# Mutating a nanobody against an Imm33-like protein

The target was a bacterial Imm33-like domain-containing protein.

Target sequence: MQNAARTLPNARQKQTCDKYQLPQHPPEDMVAIALDTLQSSPIYGTRIALPENGTISWFIHCGEHSSESGFYQALHTCHLEDTLPEVVPYLFLPEGTKFIIDRAGYEDVWTDETE

Starting nanobody, numbered sequentially along its chain: QVQLQESGGGLVQPGSSLRLSCAASGFTFDKYQMHWVRQAPGKGPEWVSIINRNGNRVNYATSVKGRFSISRDNPSKTLYLQMNSLRPEDSAVYYCARYDSSSEYDGYDPGWKYYRGQGTQVTVSS

Here is the predicted structure of the unmutated complex.
């Protein structure tokens, strides 16, 4: 039996896609997340187009970004409810989507206008 | 090409107010969220505040909420931070920042771009 939780959005994930008038796109089984940043604000997310051999499209960090090796760690997407539940409503937003949120009601979701 | 220039810092006593300004050029200002970030000597950068593109949604770090107010004037391409009830722990260089990621992908890292000015020093003497 297929794991329906990963291929079908929950009510809040559906509501987020509808709010921004964007199609639903199931997340991969893994996300890239900067686990050492979780105490910082804001919370940033970017969903890139999957590269040819890639298995991760979501990149999540809080506060300052770093390009240092090891900044991101792989995390099973289903563990986000325990690790950073604030991002879970956004996981079905399509490739090319970015968000900035926090724990106090700030929310901005957009896609790049660059071709 | 992106240019941000902060001003309005100074040396003040605890409890004082200051208003920081940031002049933006080299990009379409009203298409980007804007941030204030501060950095005290020997510490990492600390996010202070964010304002969305049209200015109707804002938020603040817990340490400054209720004392600081971010605003923007899109026609004049200017970002502001009103700082009230200043404390010694607010002493830092304050930076106006545009912080966004590129949708262009050339690896397994989104390649976040961070643009900031030279900063303006705020010193709150004890």
């Amino acid at each position: 039996m297929q794991n329906a939780a990963r291929t079908l959005p929950n009510a809040r994930q559906k509501q987020t896609c509808d709010k921004y008038q964007l199609p639903q796109h199931p997340p991969e089984d893994m996300v890239a997340i900067a686990l050492d940043t979780l105490q910082s604000s804001p919370i940033y997310g970017t969903r890139i187009a999957l590269p040819e051999n890639g298995t991760i499209s979501w990149f999540i960090h809080c506060g300052e970004h770093s390009s240092e090796s090891g900044f991101y760690q792989a995390l099973h997407t289903c563990h986000l409810e325990d690790t950073l539940p604030e991002v879970v409503p956004y996981l079905f937003l399509p490739e090319g989507t970015k968000f900035i949120i926090d724990r106090a009601g700030y929310e901005d979701v957009w896609t790049d206008e660059t071709e | 090409q992106v240019q941000l220039q902060e001003s309005g810092g100074g040396l003040v006593q605890p409890g004082s107010s200051l208003r920081l300004s940031c002049a933006a050029s080299g990009f379409t200002f009203d298409k980007y969220q804007m941030h204030w970030v501060r950095q005290a000597p020997g510490k990492g950068p600390e996010w202070v505040s964010i304002i969305n593109r049209n200015g109707n949604r804002v938020n603040y770090a817990t340490s400054v909420k209720g004392r600081f107010s971010i605003s923007r004037d899109n026609p004049s391409k200017t970002l502001y931070l009103q700082m009230n009830s200043l404390r010694p722990e607010d002493s830092a260089v304050y930076y106006c920042a545009r912080y966004d990621s590129s949708s262009e992908y050339d690896g397994y890292d989104p390649g976040w771009k961070y643009y900031r000015g030279q900063g303006t020093q705020v010193t709150v003497s004890s």

All structures and binding changes described here were computed from predicted interfaces, not measured.

## Trial 1

The starting nanobody, the first template, received Asn52 to Trp, Arg53 to Met, Ser102 to Trp and Ser103 to Arg. On the target, the original residues had respectively touched Tyr106, paired with Asp108 while resting on Trp110, grazed Lys98, and hydrogen-bonded to Asp112.

In predicted binding, these mutations made the nanobody far inferior to the template. No reliable pose emerged, so lost polar contacts and added bulk were only possible causes.

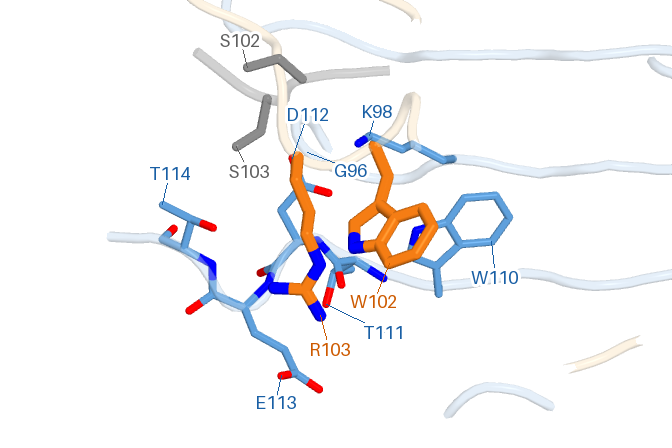
Ser103 to Arg and Ser102 to Trp, overlaid on the template's pose near target Lys98 and Asp112, with old side chains gray, new ones orange and target residues blue. These views use one predicted model apiece and draw its polar contacts as dashes; only those that persist from model to model count as bonds in the text.

## Trial 2

Gln33 to Leu, Ser103 to Asp, Tyr108 to Gly and Asp109 to Gly came together. Gln33 had hydrogen-bonded to target Asp108 and lain against Ile100 and Trp110. The others had respectively bonded to target Asp112, brushed Phe59 and touched Tyr72.

The short version: likely worse predicted binding. The variant could not be placed with confidence, and no single mutation could be blamed.

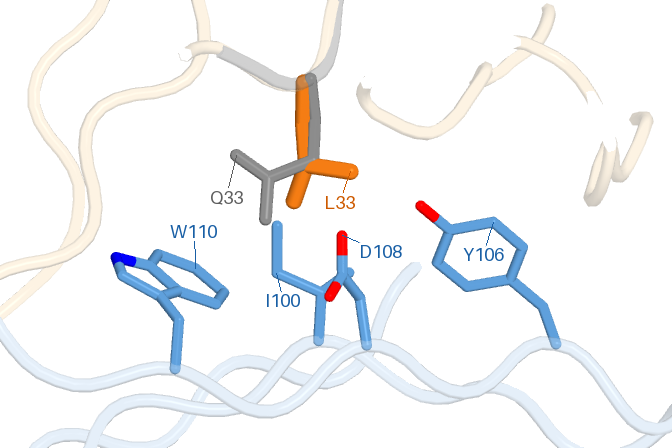
Gln33 to Leu, overlaid on the template's pose near target Ile100, Asp108 and Trp110.

## Trial 3

His35 to Trp and Asp109 to Met replaced binder residues resting on target Tyr44 and Tyr72, respectively.

One would expect this variant to bind more weakly than the template. Its pose was uncertain, though tryptophan may have been too large for the space beside target Tyr44.

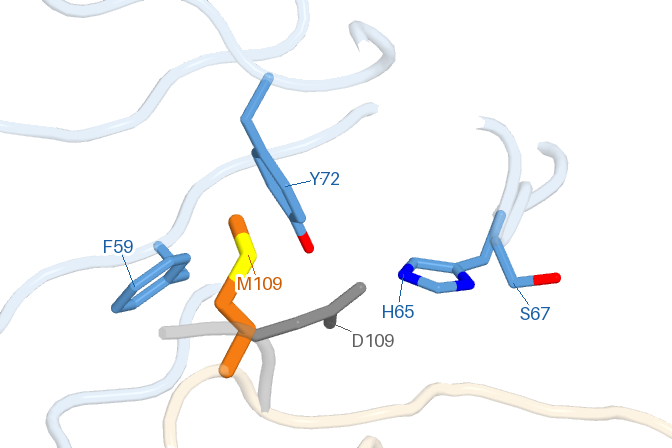
Asp109 to Met near target Phe59, Ser67 and Tyr72.

## Trial 4

Tyr105 to Asp altered a CDR3 residue lying against target Ile48 and Pro51.

The predicted effect on binding, judged against the template, was a reduction. No dependable geometry was available to explain it.

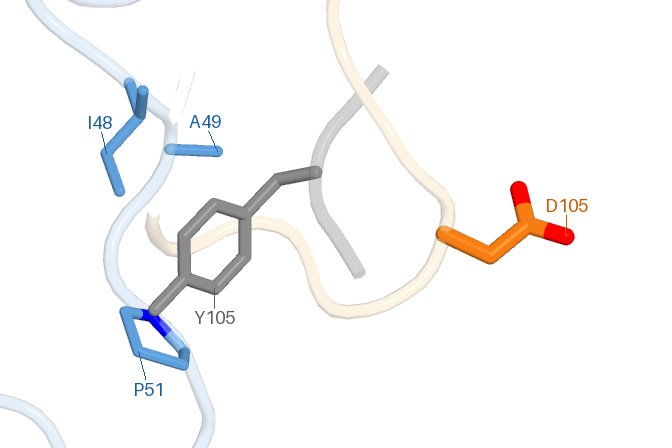
Tyr105 to Asp, overlaid on the template's pose near target Ile48 and Pro51.

## Trial 5

Gln33 to Leu was tried alone, at the CDR1 position that hydrogen-bonded to target Asp108.

As modelled, it made the binder far inferior to the template. The pose was unresolved, but leucine's side chain cannot hydrogen-bond, which suggested that the target's carboxylate needed a polar partner.

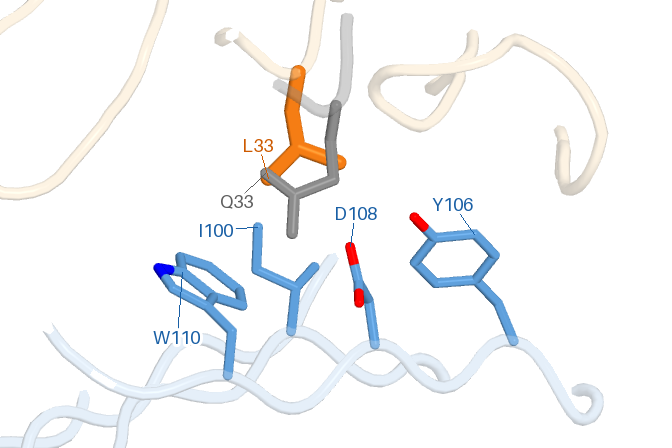
Gln33 to Leu near target Ile100, Asp108 and Trp110.

## Trial 6

Gln33 to Leu was paired with Tyr99 to Asn. Binder Tyr99 had nestled against target Tyr44, His61 and His65, hydrogen-bonding to His61 and the His65 backbone.

In short, the prediction was much worse binding, with no trustworthy pose. Leu33 alone had already done as badly, so the effect of Asn99 stayed unknown.

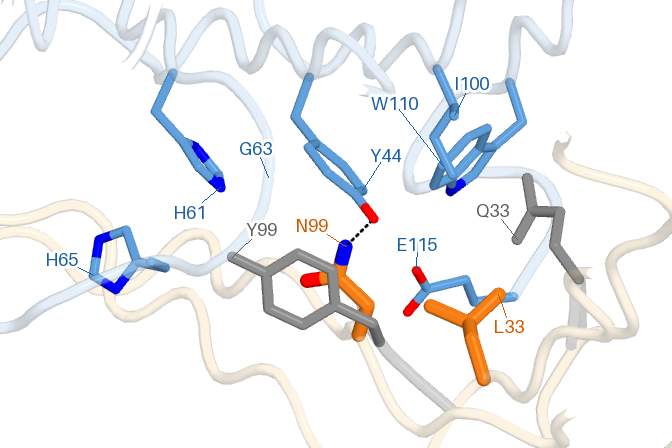
Tyr99 to Asn and Gln33 to Leu near target Tyr44, His61, His65 and Ile100.

## Trial 7

Tyr99 to Trp, Ser103 to Glu, Tyr105 to Ile and Asp109 to Leu all fell in CDR3. The old residues' target partners had included His61, Asp112, Ile48 and Tyr72, respectively.

This variant was expected to bind far more weakly than the template, and its placement was unsure. Losing the Tyr99 hydroxyl or bringing an acid near target Asp112 may have contributed.

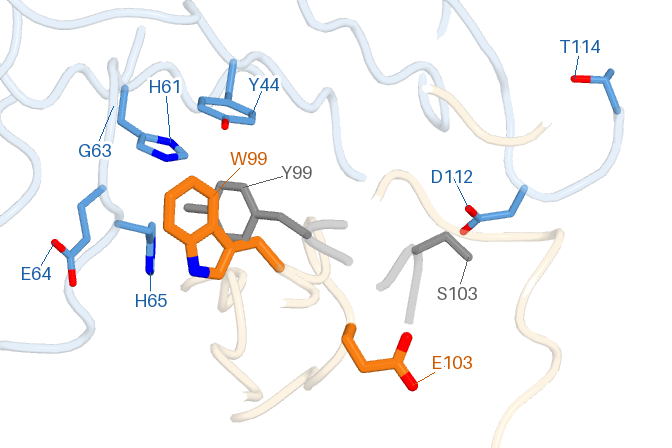
Tyr99 to Trp and Ser103 to Glu near target Tyr44, His61 and Asp112.

## Trial 8

Gln33 to Arg accompanied Ser101 to Asn. Gln33 had hydrogen-bonded to target Asp108, and Ser101 to target Thr46 and, through its backbone, Lys98.

The computed effect on binding was an improvement, and this variant became the template. Arg33 formed salt bridges with target Asp108 and Glu115 while still lying against Ile100 and Trp110. Binder Arg53 switched from target Asp108 and Trp110 to Glu115. Asn101 merely touched target Lys98, while binder Ser103 and Asp109 gained hydrogen bonds to target Lys98 and Ser67, respectively. A long, positive side chain plausibly suited this acidic patch, although neither mutation was tested alone.

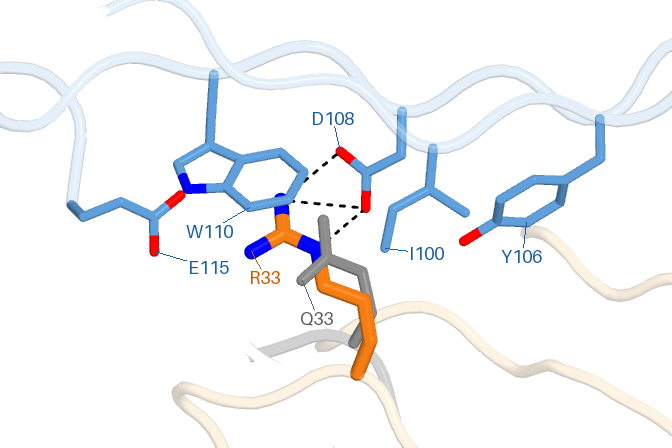
Gln33 to Arg near target Asp108, Trp110 and Glu115.

## Trial 9

Asn59 to Asp and Asp109 to Gly changed binder residues hydrogen-bonded to target Asp102 and Ser67, respectively.

For predicted binding, the pair left the nanobody inferior to the template. Asp59 put a negative charge beside target Asp102, and Gly109 only skimmed target Phe59. Binder Tyr99 and Ser103 also lost their hydrogen bonds to target His61 and Lys98. Either repulsion or the missing bonds could have been responsible.

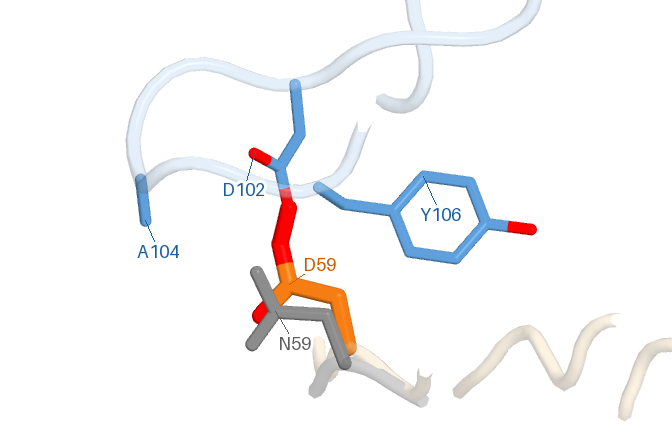
Asn59 to Asp near target Asp102 and Tyr106.

## Trial 10

Val58 to Phe, Asn59 to Asp, Tyr105 to Asp and Tyr114 to His were combined. Val58 and Tyr114 had grazed target Tyr106 and Glu64, respectively. Asn59 had bonded to target Asp102, and Tyr105 had covered target Ile48, Pro51 and Phe59.

The prediction in brief: likely better binding, so all four were carried forward. Phe58 and His114 remained marginal, Asp59 faced the like charge of target Asp102, and Asp105 had no lasting contact. Binder Ser103 and Asp109 lost their hydrogen bonds. These contacts did not explain the gain. Both new aspartates had appeared in losing variants, a hint that their effects depended on context.

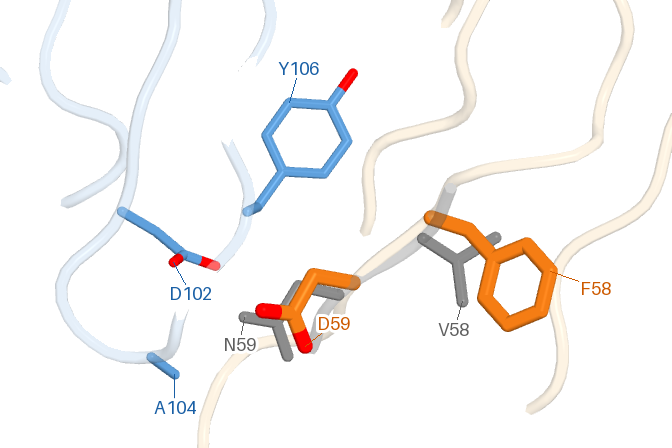
Asn59 to Asp and Val58 to Phe near target Asp102 and Tyr106.

## Trial 11

CDR3 received Asn101 to Ser, Asp106 to Ser, Tyr108 to Gly and Asp109 to Gly. Asn101 had touched target Lys98 and binder Tyr108 had touched target Pro51, while neither aspartate had a stable partner.

One would expect this variant to bind more tightly than the template, which it replaced. Ser101 stayed against target Lys98. The backbone of binder Ser106 bonded to target His65, and that of binder Pro110 to target His65 and Tyr72. Binder His114 settled against target Glu64. Smaller, uncharged residues may together have let the loop's backbone approach the target.

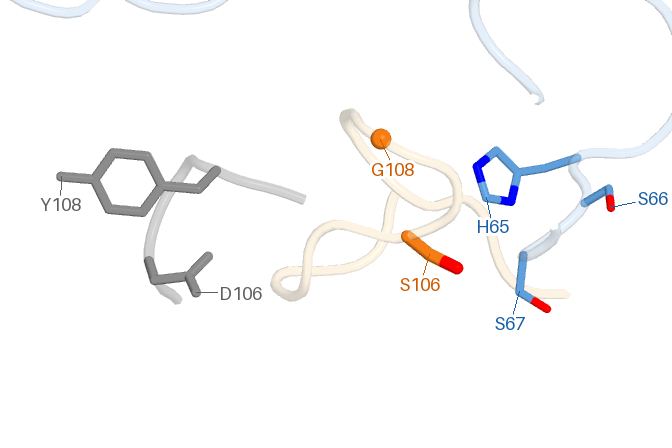
Tyr108 to Gly and Asp106 to Ser near target His65, Ser66 and Ser67, with the old binder overlaid on the new pose.

## Trial 12

His114 to Leu changed the binder residue leaning on target Glu64.

Judged against the template, the modelled effect was an improvement in binding, and Leu114 was kept. It scarcely reached target Glu64, but a hydrogen bond appeared between the backbones of binder Gly107 and target Tyr72. The benefit may therefore have come indirectly, through loop shape.

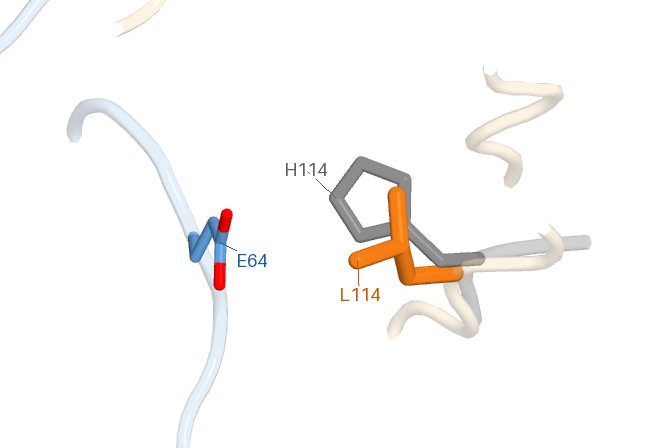
His114 to Leu near target Glu64.

## Trial 13

Arg33 to Gln, Asp59 to Asn, Gly109 to Asp and Leu114 to Tyr restored starting residues. Arg33 had bridged target Asp108 and Glu115, Asp59 had touched target Asp102 and Tyr106, and the others had made only glancing contact.

The reversions made the binder far inferior to the template in computed affinity. Gln33 and Asn59 regained hydrogen bonds to target Asp108 and Asp102, but the Arg33 salt bridges vanished, as did the backbone bonds from binder Ser106 to target His65 and from Gly107 and Pro110 to target Tyr72. Those losses probably outweighed the gains.

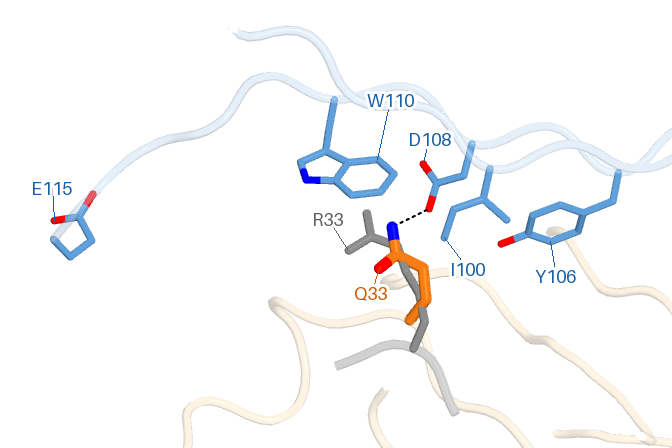
Arg33 to Gln near target Asp108, Trp110 and Glu115.

## Trial 14

Arg33 to Leu came with Pro110 to Asn. Arg33 had paired with the target's acidic patch. Pro110 had sat against target Thr46, Phe59 and Tyr72, its backbone bonding to His65 and Tyr72.

Put briefly, much worse binding was predicted. No convincing pose was found, but losing the positive charge and losing proline's rigidity were both plausible causes.

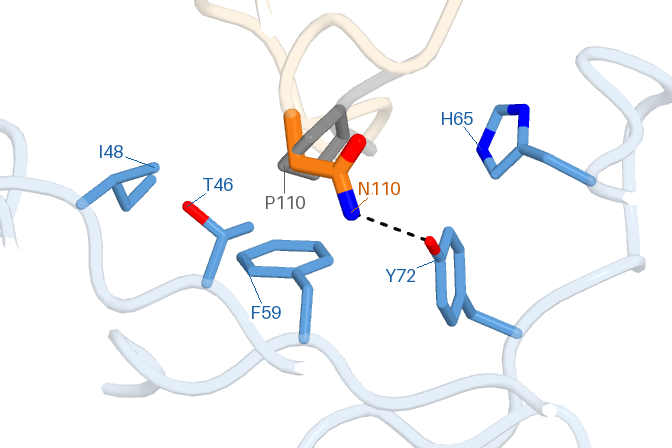
Pro110 to Asn near target Thr46, Phe59 and Tyr72.

## Trial 15

Trp112 to His replaced a binder ring lying against target Tyr44, His61 and His65.

Compared with the template, this variant was expected to bind far more weakly. His112 gained hydrogen bonds to target Gly45, Thr46 and His61 but left His65, and binder Tyr99 lost its bonds to target His61, Gly63 and His65. The broad indole apparently filled this site and held Tyr99 in position, which new polar contacts could not make up for.

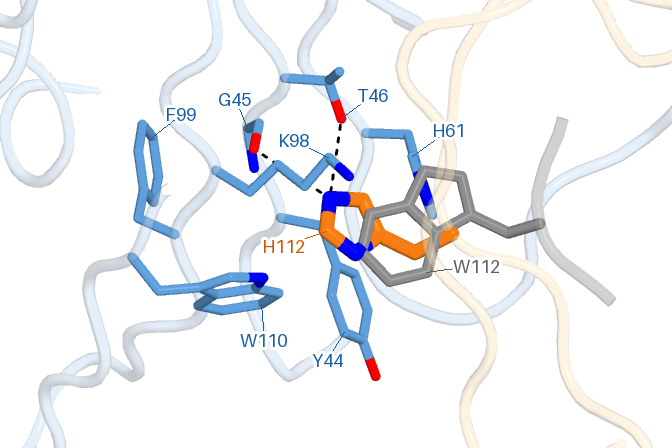
Trp112 to His near target Tyr44, Gly45, Thr46 and His61.

## Trial 16

Pro110 to Met was made alone, where the binder met target Thr46, Phe59 and Tyr72.

Its predicted effect on binding was a large reduction from the template. Met110 touched only target Phe59, and the backbone bonds to the target from binder positions 106, 107 and 110 disappeared. Proline's ring probably held the loop in the shape those bonds required.

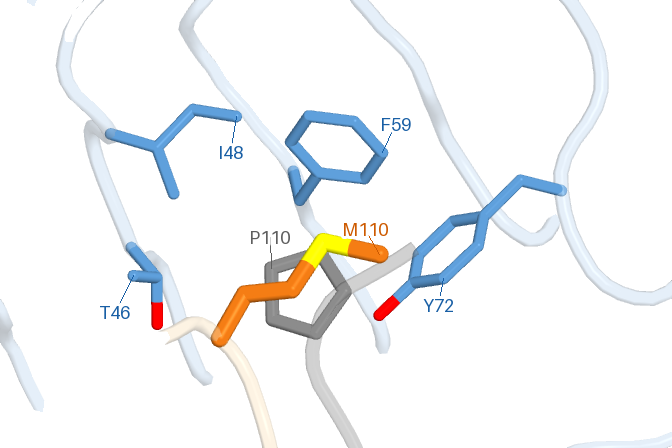
Pro110 to Met near target Thr46, Phe59 and Tyr72.

## Trial 17

Arg33 to Asn, Phe58 to Thr, Asp59 to Asn and Leu114 to Phe were introduced together. Arg33 had paired with target Asp108 and Glu115. The others had respectively brushed target Tyr106, adjoined Asp102 and grazed Glu64.

By prediction, this set left the binder far inferior to the template. Asn33 hardly reached the target, and binder Gly107 lost its bond to target Tyr72, although Asn59 bonded to target Asp102. Thr58 and Phe114 made little or no contact. The short, neutral residue at position 33 was a likely contributor.

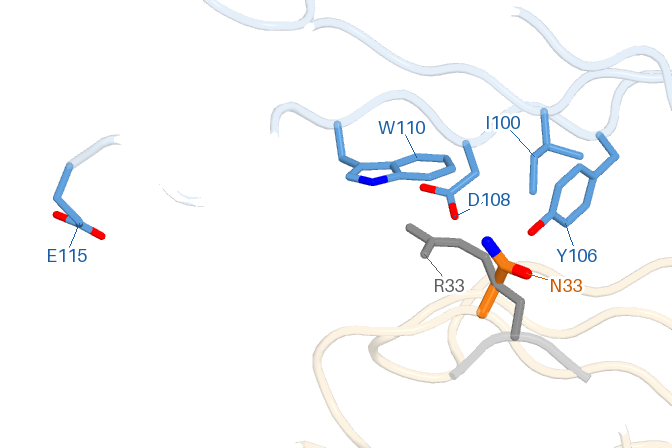
Arg33 to Asn near target Asp108, Trp110 and Glu115.

## Trial 18

Arg53 to Lys changed a CDR2 residue that formed a salt bridge with target Glu115.

The short version: likely no change in predicted binding, so the template stayed. Lys53 kept the salt bridge, suggesting that either positive side chain served here.

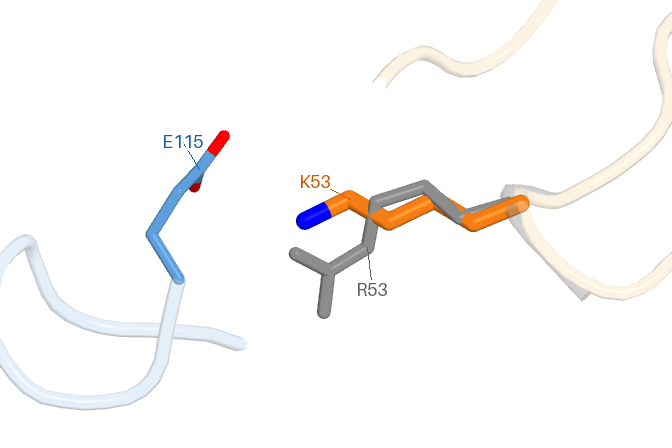
Arg53 to Lys near target Glu115.

## The final design and what the target wanted

The best design came from trial 12 and was predicted to bind far better than the start, with a confidently modelled interface. It carried Gln33 to Arg, Val58 to Phe, Asn59 to Asp, Tyr105 to Asp, Asp106 to Ser, Tyr108 to Gly, Asp109 to Gly and Tyr114 to Leu.

Final sequence: QVQLQESGGGLVQPGSSLRLSCAASGFTFDKYRMHWVRQAPGKGPEWVSIINRNGNRFDYATSVKGRFSISRDNPSKTLYLQMNSLRPEDSAVYYCARYDSSSEDSGGGPGWKLYRGQGTQVTVSS

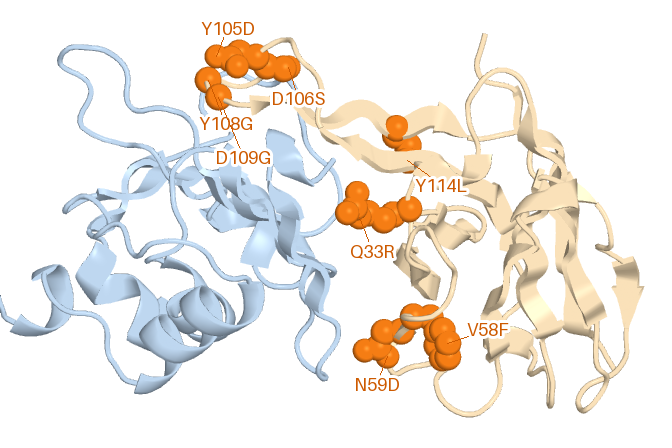
The final complex, with the target pale blue, the binder pale orange and side chains that differ from the start as orange spheres.

The predictions favored positive charge facing target Asp108 and Glu115, with arginine at binder position 33 and arginine or lysine at 53. Around target Tyr44, His61 and His65, they favored the binder's large aromatic Trp112 alongside Tyr99, though the latter was never mutated alone. They also favored binder Pro110 preceded by small residues, letting the backbone bond to target His65 and Tyr72, and leucine over histidine at binder position 114.

They argued against leucine at binder position 33, and less directly against glutamine or asparagine there, as well as against replacing Pro110 or shrinking Trp112. Binder Phe58, Asp59 and Asp105 won only as part of a group, so the predictions gave no grounds for treating them as requirements.